Side-chain swaps in a nanobody against a DUF1508 protein

The target is a DUF1508 domain-containing protein from Mycobacteriaceae.

Target sequence: MRLKGAKHVDYAMKCNKWYKLRPGDYTFTTWVGDDQLTYRVVRQQDGWLLSRKVAGAGLLILGAPAKTLSEAQAVAEADAEVGL

Starting nanobody, numbered sequentially along the chain: QVQLVESGGGSVQAGGSLRLSCAASGSTSRIFIVGWFRQAPGKEREGVAALLPRVGITYYADSVKGRFTVSLDNAKNTVYLQMNSLKPEDTALYYCAAGDRLQGLHFDPEGYKYWGQGTQVTVSA

Every structure and every effect on binding described here is a computer prediction, not a measurement.

The first step is p.Phe32Tyr in the nanobody's CDR1, where Phe32 rests against the target's helical residues Ala78, Asp79 and Val82. Predicted affinity falls steeply, so the starting sequence remains the working design. The variant has no reliable placement on the target. Tyrosine adds only a hydroxyl, which suggests that the ring's tip has little room or no partner for a polar group.

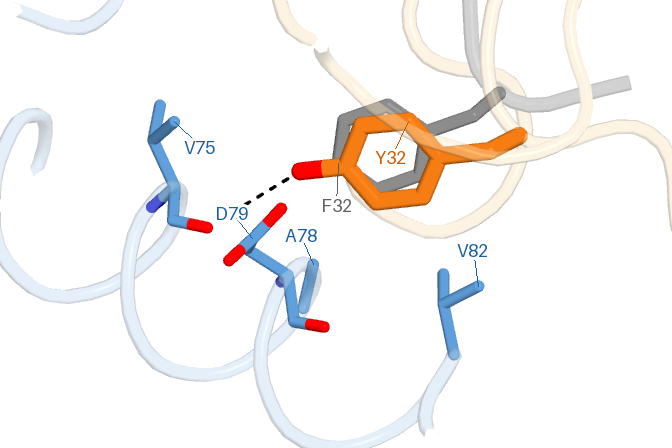
The p.Phe32Tyr swap, with the old side chain gray, the new one orange, and target residues Val75, Ala78, Asp79 and Val82 blue. The close-ups each come from a single predicted structure, whose polar contacts are dashed; a bond that most other predictions lack is treated as absent in the text.

Next, p.Leu51Ala shortens a CDR2 residue that has no stable contact with the target. The swap is predicted to be neutral and is not kept. Ala51 makes no lasting contact either, and the nanobody's His106 stops packing against target Gly63 at no evident cost.

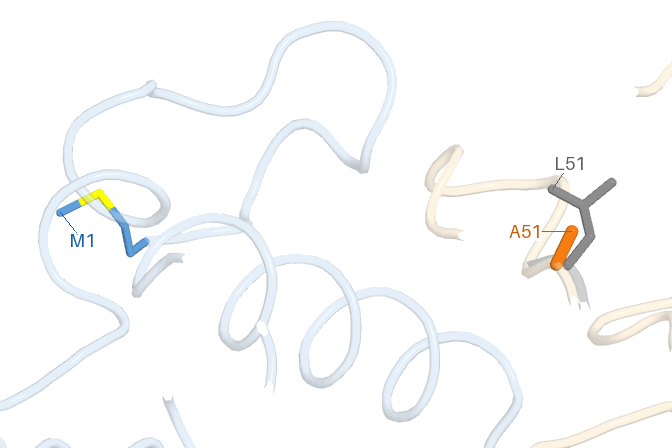
The p.Leu51Ala swap, shown with target Met1.

In CDR3, p.Gly104Leu adds a side chain where glycine forms a backbone-to-backbone hydrogen bond with target Gly63. This is computed to be strongly unfavorable, and no dependable binding arrangement emerges. Glycine probably allows a close approach or a backbone bend that leucine cannot manage.

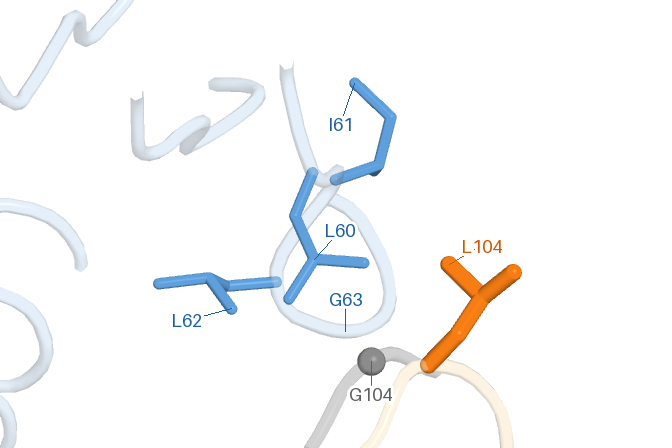
The p.Gly104Leu swap beside target Leu60, Ile61, Leu62 and Gly63.

With p.Ser29Ala, CDR1 loses a hydroxyl from a residue that does not steadily touch the target. Predicted affinity is about unchanged, and serine stays. Alanine is equally uninvolved, so the hydroxyl seems dispensable.

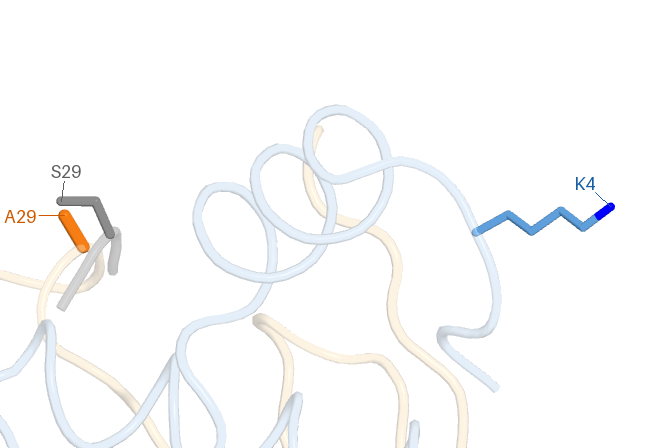
The p.Ser29Ala swap, shown with target Lys4.

The swap p.Pro53Val replaces a CDR2 proline with no regular target partner. It is predicted to be neutral and is set aside. Valine finds no partner either, and the loop apparently does not depend on proline's rigidity.

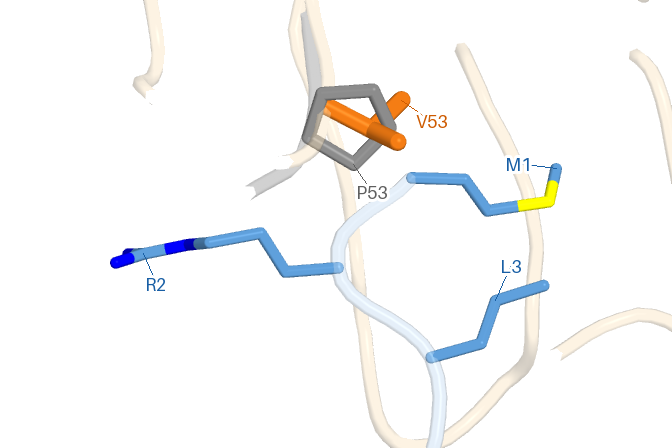
The p.Pro53Val swap with target Met1, Arg2 and Leu3.

Next door, p.Leu52Met alters a side chain that leans on target Val75. Predicted affinity holds level, and leucine is retained. Methionine keeps the Val75 contact, though the nanobody's His106 loses its packing against target Gly63. A nonpolar side chain of similar size appears to do the same job.

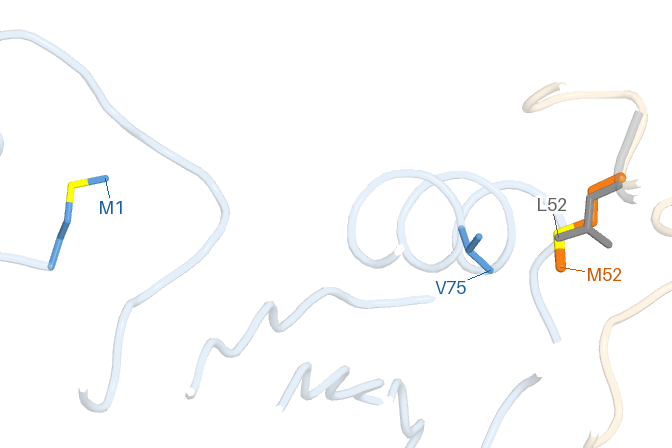
The p.Leu52Met swap with target Met1 and Val75.

The step p.Pro53Met returns to the proline that lacks steady contacts. Its computed effect is negligible, and it is not adopted. Even this longer side chain fails to engage the target, suggesting that position 53 contributes little to the interface.

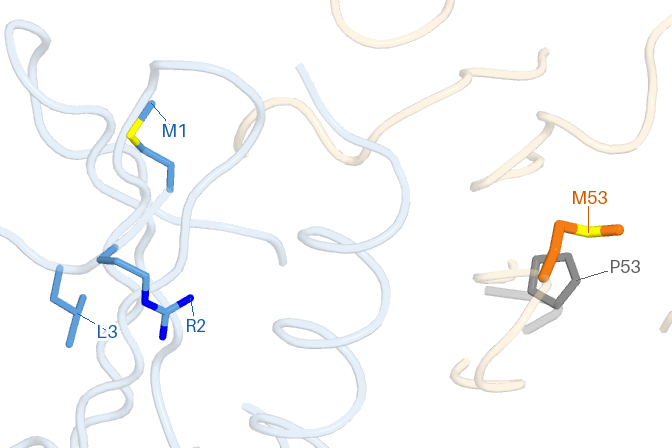
The p.Pro53Met swap with target Met1, Arg2 and Leu3.

In p.Ile57Arg, a positive charge replaces the CDR2 isoleucine lying against target Glu71. Predicted affinity falls, and the variant's position on the target becomes uncertain. A nearby glutamate does not guarantee a useful salt bridge. Isoleucine may be using the nonpolar stem of Glu71, a surface less suited to arginine's charged tip.

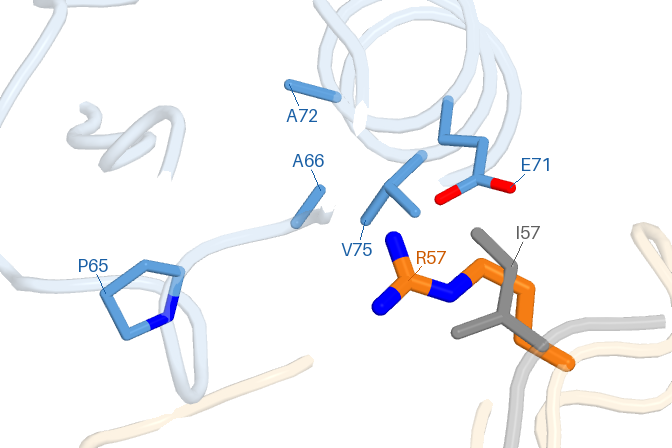
The p.Ile57Arg swap with target Pro65, Ala66, Glu71, Ala72 and Val75.

Back in CDR3, p.Leu105Ala trims a leucine that packs against target Ile61. The swap is predicted to be neutral, leaving the working design as it is. Alanine only grazes Ile61, so that hydrophobic contact is probably worth little.

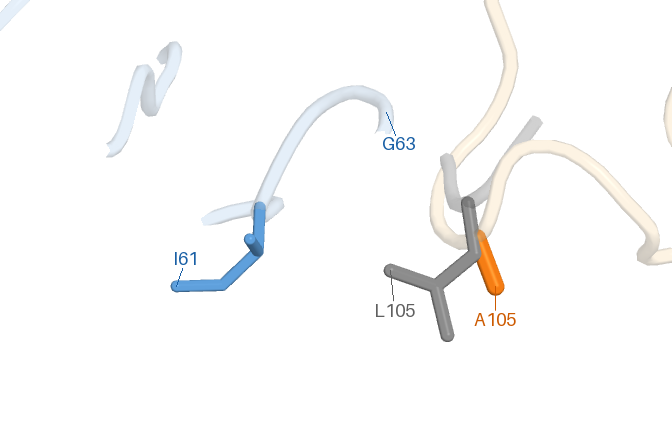
The p.Leu105Ala swap beside target Ile61 and Gly63.

The swap p.Leu102Glu changes a CDR3 residue that packs against target Leu62 and hydrogen-bonds through its backbone to target Arg52. It is predicted to be severely deleterious, and no trustworthy complex results. The likely cost is placing a carboxylate, which prefers water, in a sheltered site close to target Asp79, even with Arg52 nearby.

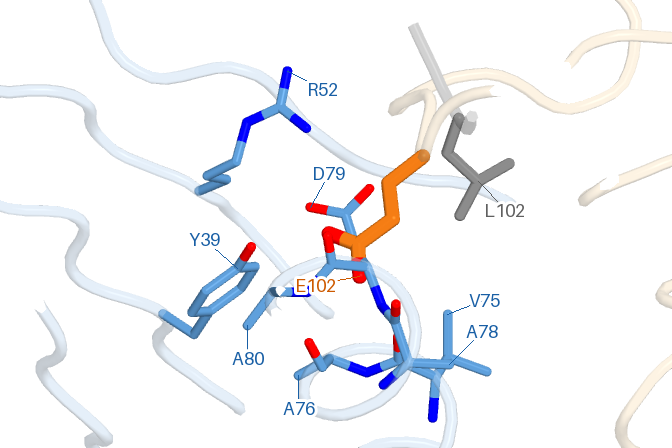
The p.Leu102Glu variant laid onto the working design's pose, with target residues including Tyr39, Arg52 and Asp79.

Returning to CDR2, p.Leu51Ile moves the branch point of a side chain that has no consistent contact with the target. Predicted affinity stays much the same, and the working design keeps its leucine. Isoleucine also makes no lasting contact, so, as with alanine, the exact shape of this nonpolar residue seems to matter little.

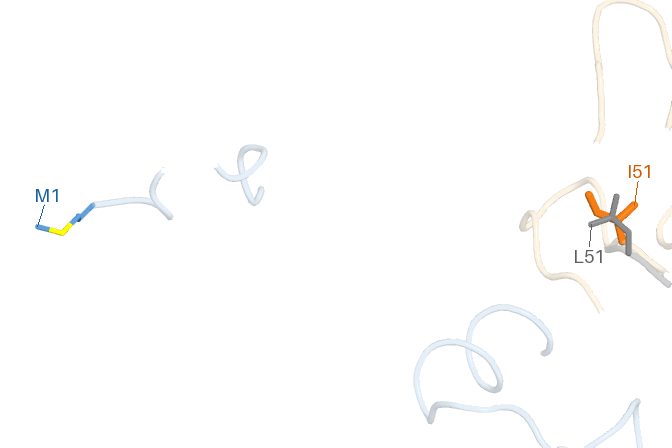
The p.Leu51Ile swap, shown with target Met1.

Then comes p.Arg101Trp in CDR3. Arg101 forms a salt bridge with target Asp79, packs against Val82 and hydrogen-bonds to the backbone of Gly83, but also sits near the like charge of target Arg52. Predicted affinity falls sharply. Tryptophan yields no credible placement, and any relief from repulsion seems outweighed by the added bulk or the loss of arginine's polar bonds.

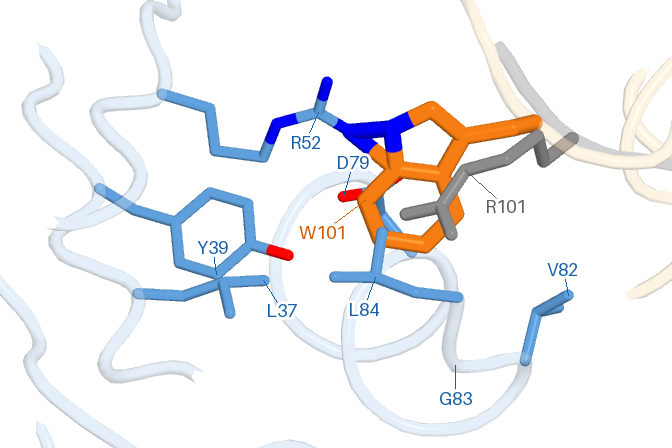
The p.Arg101Trp swap among target residues including Arg52, Asp79, Val82 and Gly83.

One residue earlier, p.Asp100His replaces an aspartate that only brushes target Val82. The computed effect is neutral, and aspartate remains. Histidine makes the same glancing contact, so the negative charge here appears unimportant.

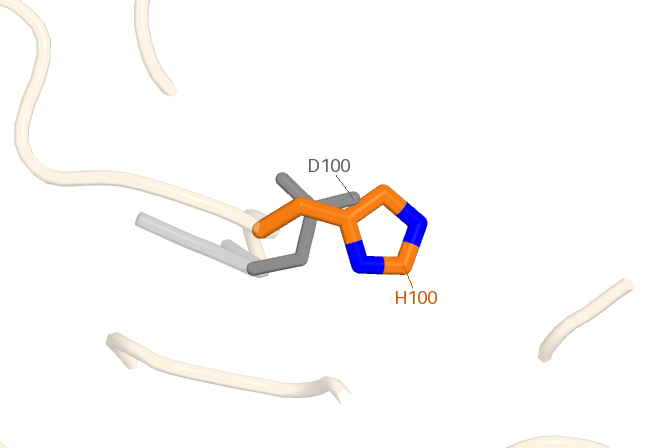
The p.Asp100His swap, with no target residue close enough to draw.

With p.Ile57Phe, an aromatic ring replaces the isoleucine resting on target Glu71. Predicted affinity rises, and this variant becomes the working design. Phe57 covers Ala74 and Val75 as well as Glu71 on the target helix. The nanobody's Tyr59 trades packing against target Ala64 for a hydrogen bond to Glu71, and its Gly104 gains a backbone hydrogen bond with target Ile61. Taken with the arginine result, this suggests that the helix face suits a broad, nonpolar side chain.

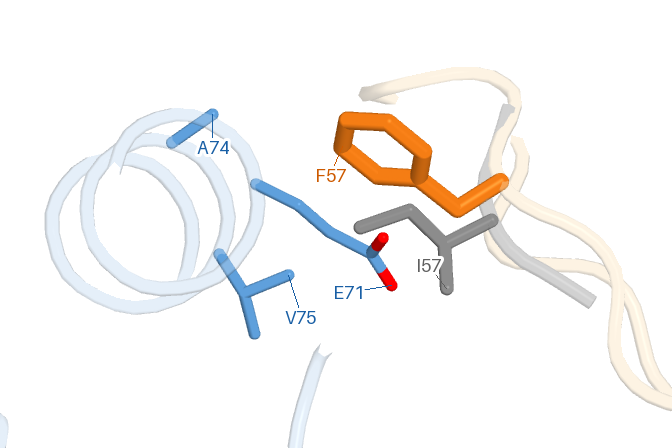
The p.Ile57Phe swap beside target Glu71, Ala74 and Val75.

On that background, p.Arg54Phe replaces a CDR2 arginine that lightly touches target Ala78, Glu81 and Val82. The swap is computed to be highly unfavorable, and the nanobody has no well-defined position. Such faint contacts do not explain so large a loss, though longer-range attraction between arginine and Glu81 may contribute.

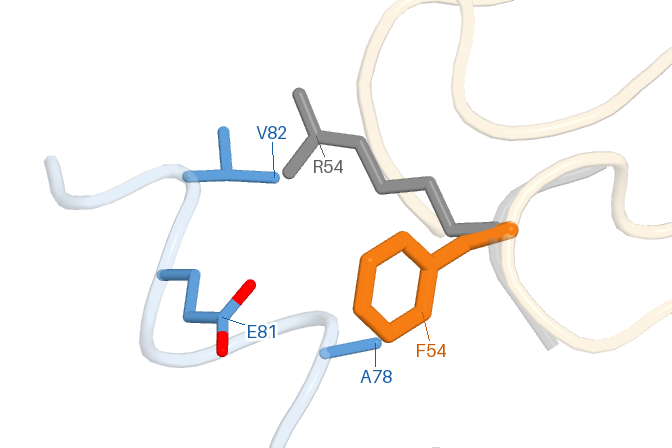
The p.Arg54Phe variant laid onto the working design's pose, with target Ala78, Glu81 and Val82.

The step p.Arg101Asn puts a small polar residue in place of the arginine that engages target Asp79, Val82 and Gly83. Predicted affinity falls a long way, with no convincing arrangement of the complex. Excess bulk cannot be the problem here, and asparagine probably lacks the necessary reach and charge.

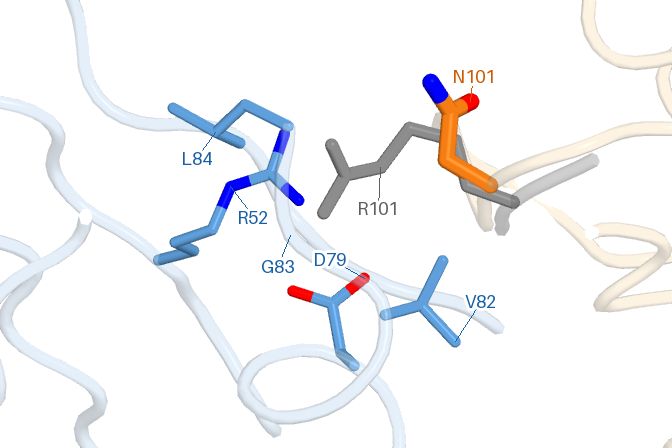
The p.Arg101Asn swap with target Arg52, Asp79, Val82, Gly83 and Leu84.

At the same site, p.Arg101Tyr exchanges the salt-bridge partner of target Asp79 for a ring bearing a hydroxyl. This is predicted to be strongly deleterious, and the placement is again unreliable. Tryptophan, asparagine and tyrosine can all donate hydrogen bonds, so their shared failure points to a need for arginine's positive charge on a long, flexible arm.

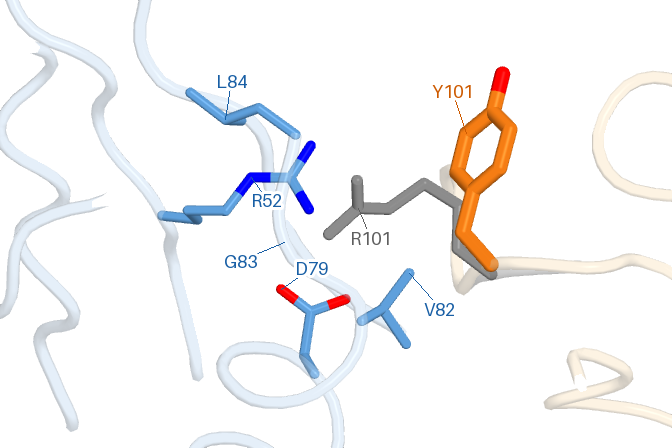
The p.Arg101Tyr variant laid onto the working design's pose, with target Arg52, Asp79, Val82, Gly83 and Leu84.

In p.Arg54His, histidine replaces the arginine that skims target Ala78, Glu81 and Val82. A large fall in predicted affinity follows. His54 has no stable contact, and the CDR3 contacts shift. The nanobody's Arg101 packs against target Arg52 instead of Val82, and its Leu102 makes a backbone hydrogen bond to Arg52, while its Gly104 and His106 lose hydrogen bonds to the target backbone at Ile61 and Ala64. Both replacements at position 54 give up a dependable positive charge, which may help orient the nanobody near Glu81.

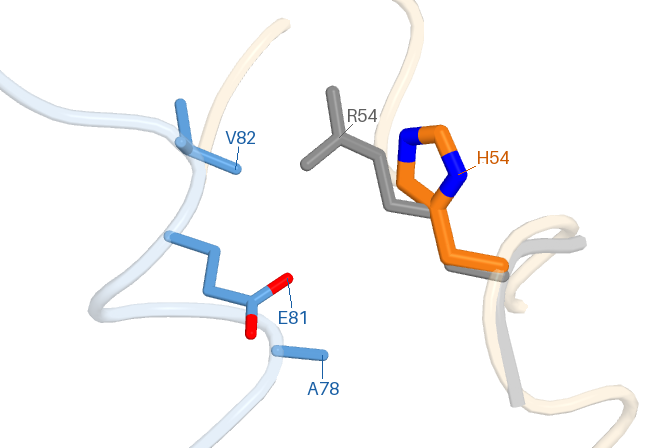
The p.Arg54His swap with target Ala78, Glu81 and Val82.

The swap p.His106Phe changes a CDR3 histidine that lies against target Gly63 and Ala64 and hydrogen-bonds to the Ala64 backbone. It is computed to be strongly favorable and joins the working design. Phe106 keeps the packing, and a backbone-to-backbone hydrogen bond with Gly63 replaces the bond to Ala64. The backbone of the nanobody's Leu102 now bonds to both Arg52 and Asp79 of the target, while its Val55 leaves target Ala74 and its Gly104 loses the bond to target Ile61. A nonpolar ring may sit better on this small-residue loop, letting CDR3 settle into better backbone pairing.

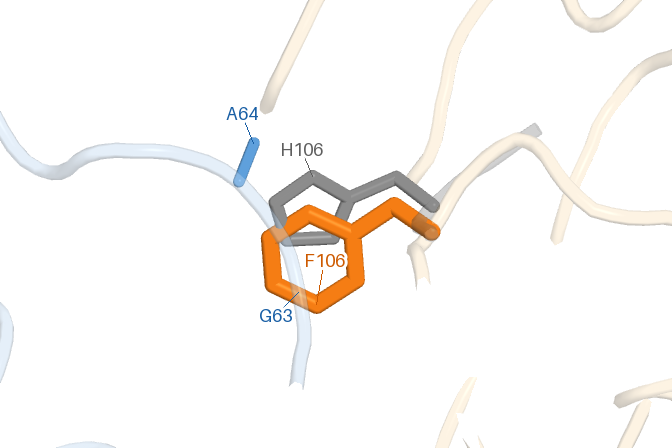
The p.His106Phe swap beside target Gly63 and Ala64.

The best design overall is p.Ile57Phe + p.His106Phe. Its predicted affinity is far above that of the starting nanobody, although confidence in the modelled interface is only moderate.

Final sequence: QVQLVESGGGSVQAGGSLRLSCAASGSTSRIFIVGWFRQAPGKEREGVAALLPRVGFTYYADSVKGRFTVSLDNAKNTVYLQMNSLKPEDTALYYCAAGDRLQGLFFDPEGYKYWGQGTQVTVSA

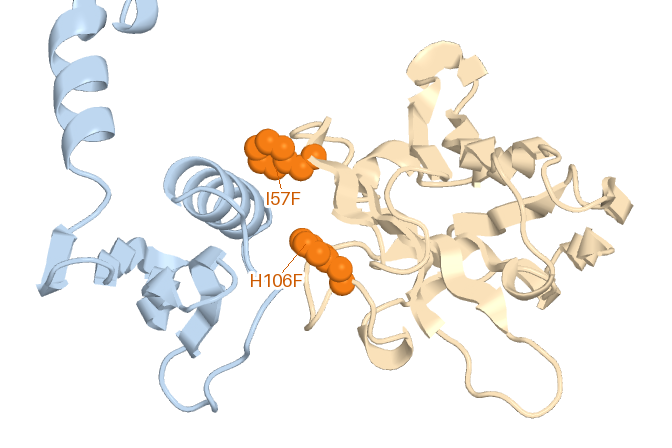
The whole final complex, with the target pale blue, the nanobody pale orange, and its changed side chains Phe57 and Phe106 as orange spheres.

The predictions favor a binder that covers the target helix from Glu71 to Val82 with nonpolar side chains: phenylalanine at position 32, leucine or methionine at 52, and phenylalanine at 57, with Tyr59 hydrogen-bonding to target Glu71. They also favor arginine at 101, paired with target Asp79, and at 54, despite its light contacts. Along the target loop from Leu62 to Ala64, they favor backbone pairing supported by the nanobody's hydrophobic Leu102, small Gly104 and aromatic Phe106.

Nanobody positions 29, 51, 53, 100 and 105 tolerate the swaps tried but offer no predicted gain. The changes to avoid are a ring hydroxyl at 32, a positive charge at 57, a negative charge at 102, bulk at 104, and the loss of arginine at 54 or 101.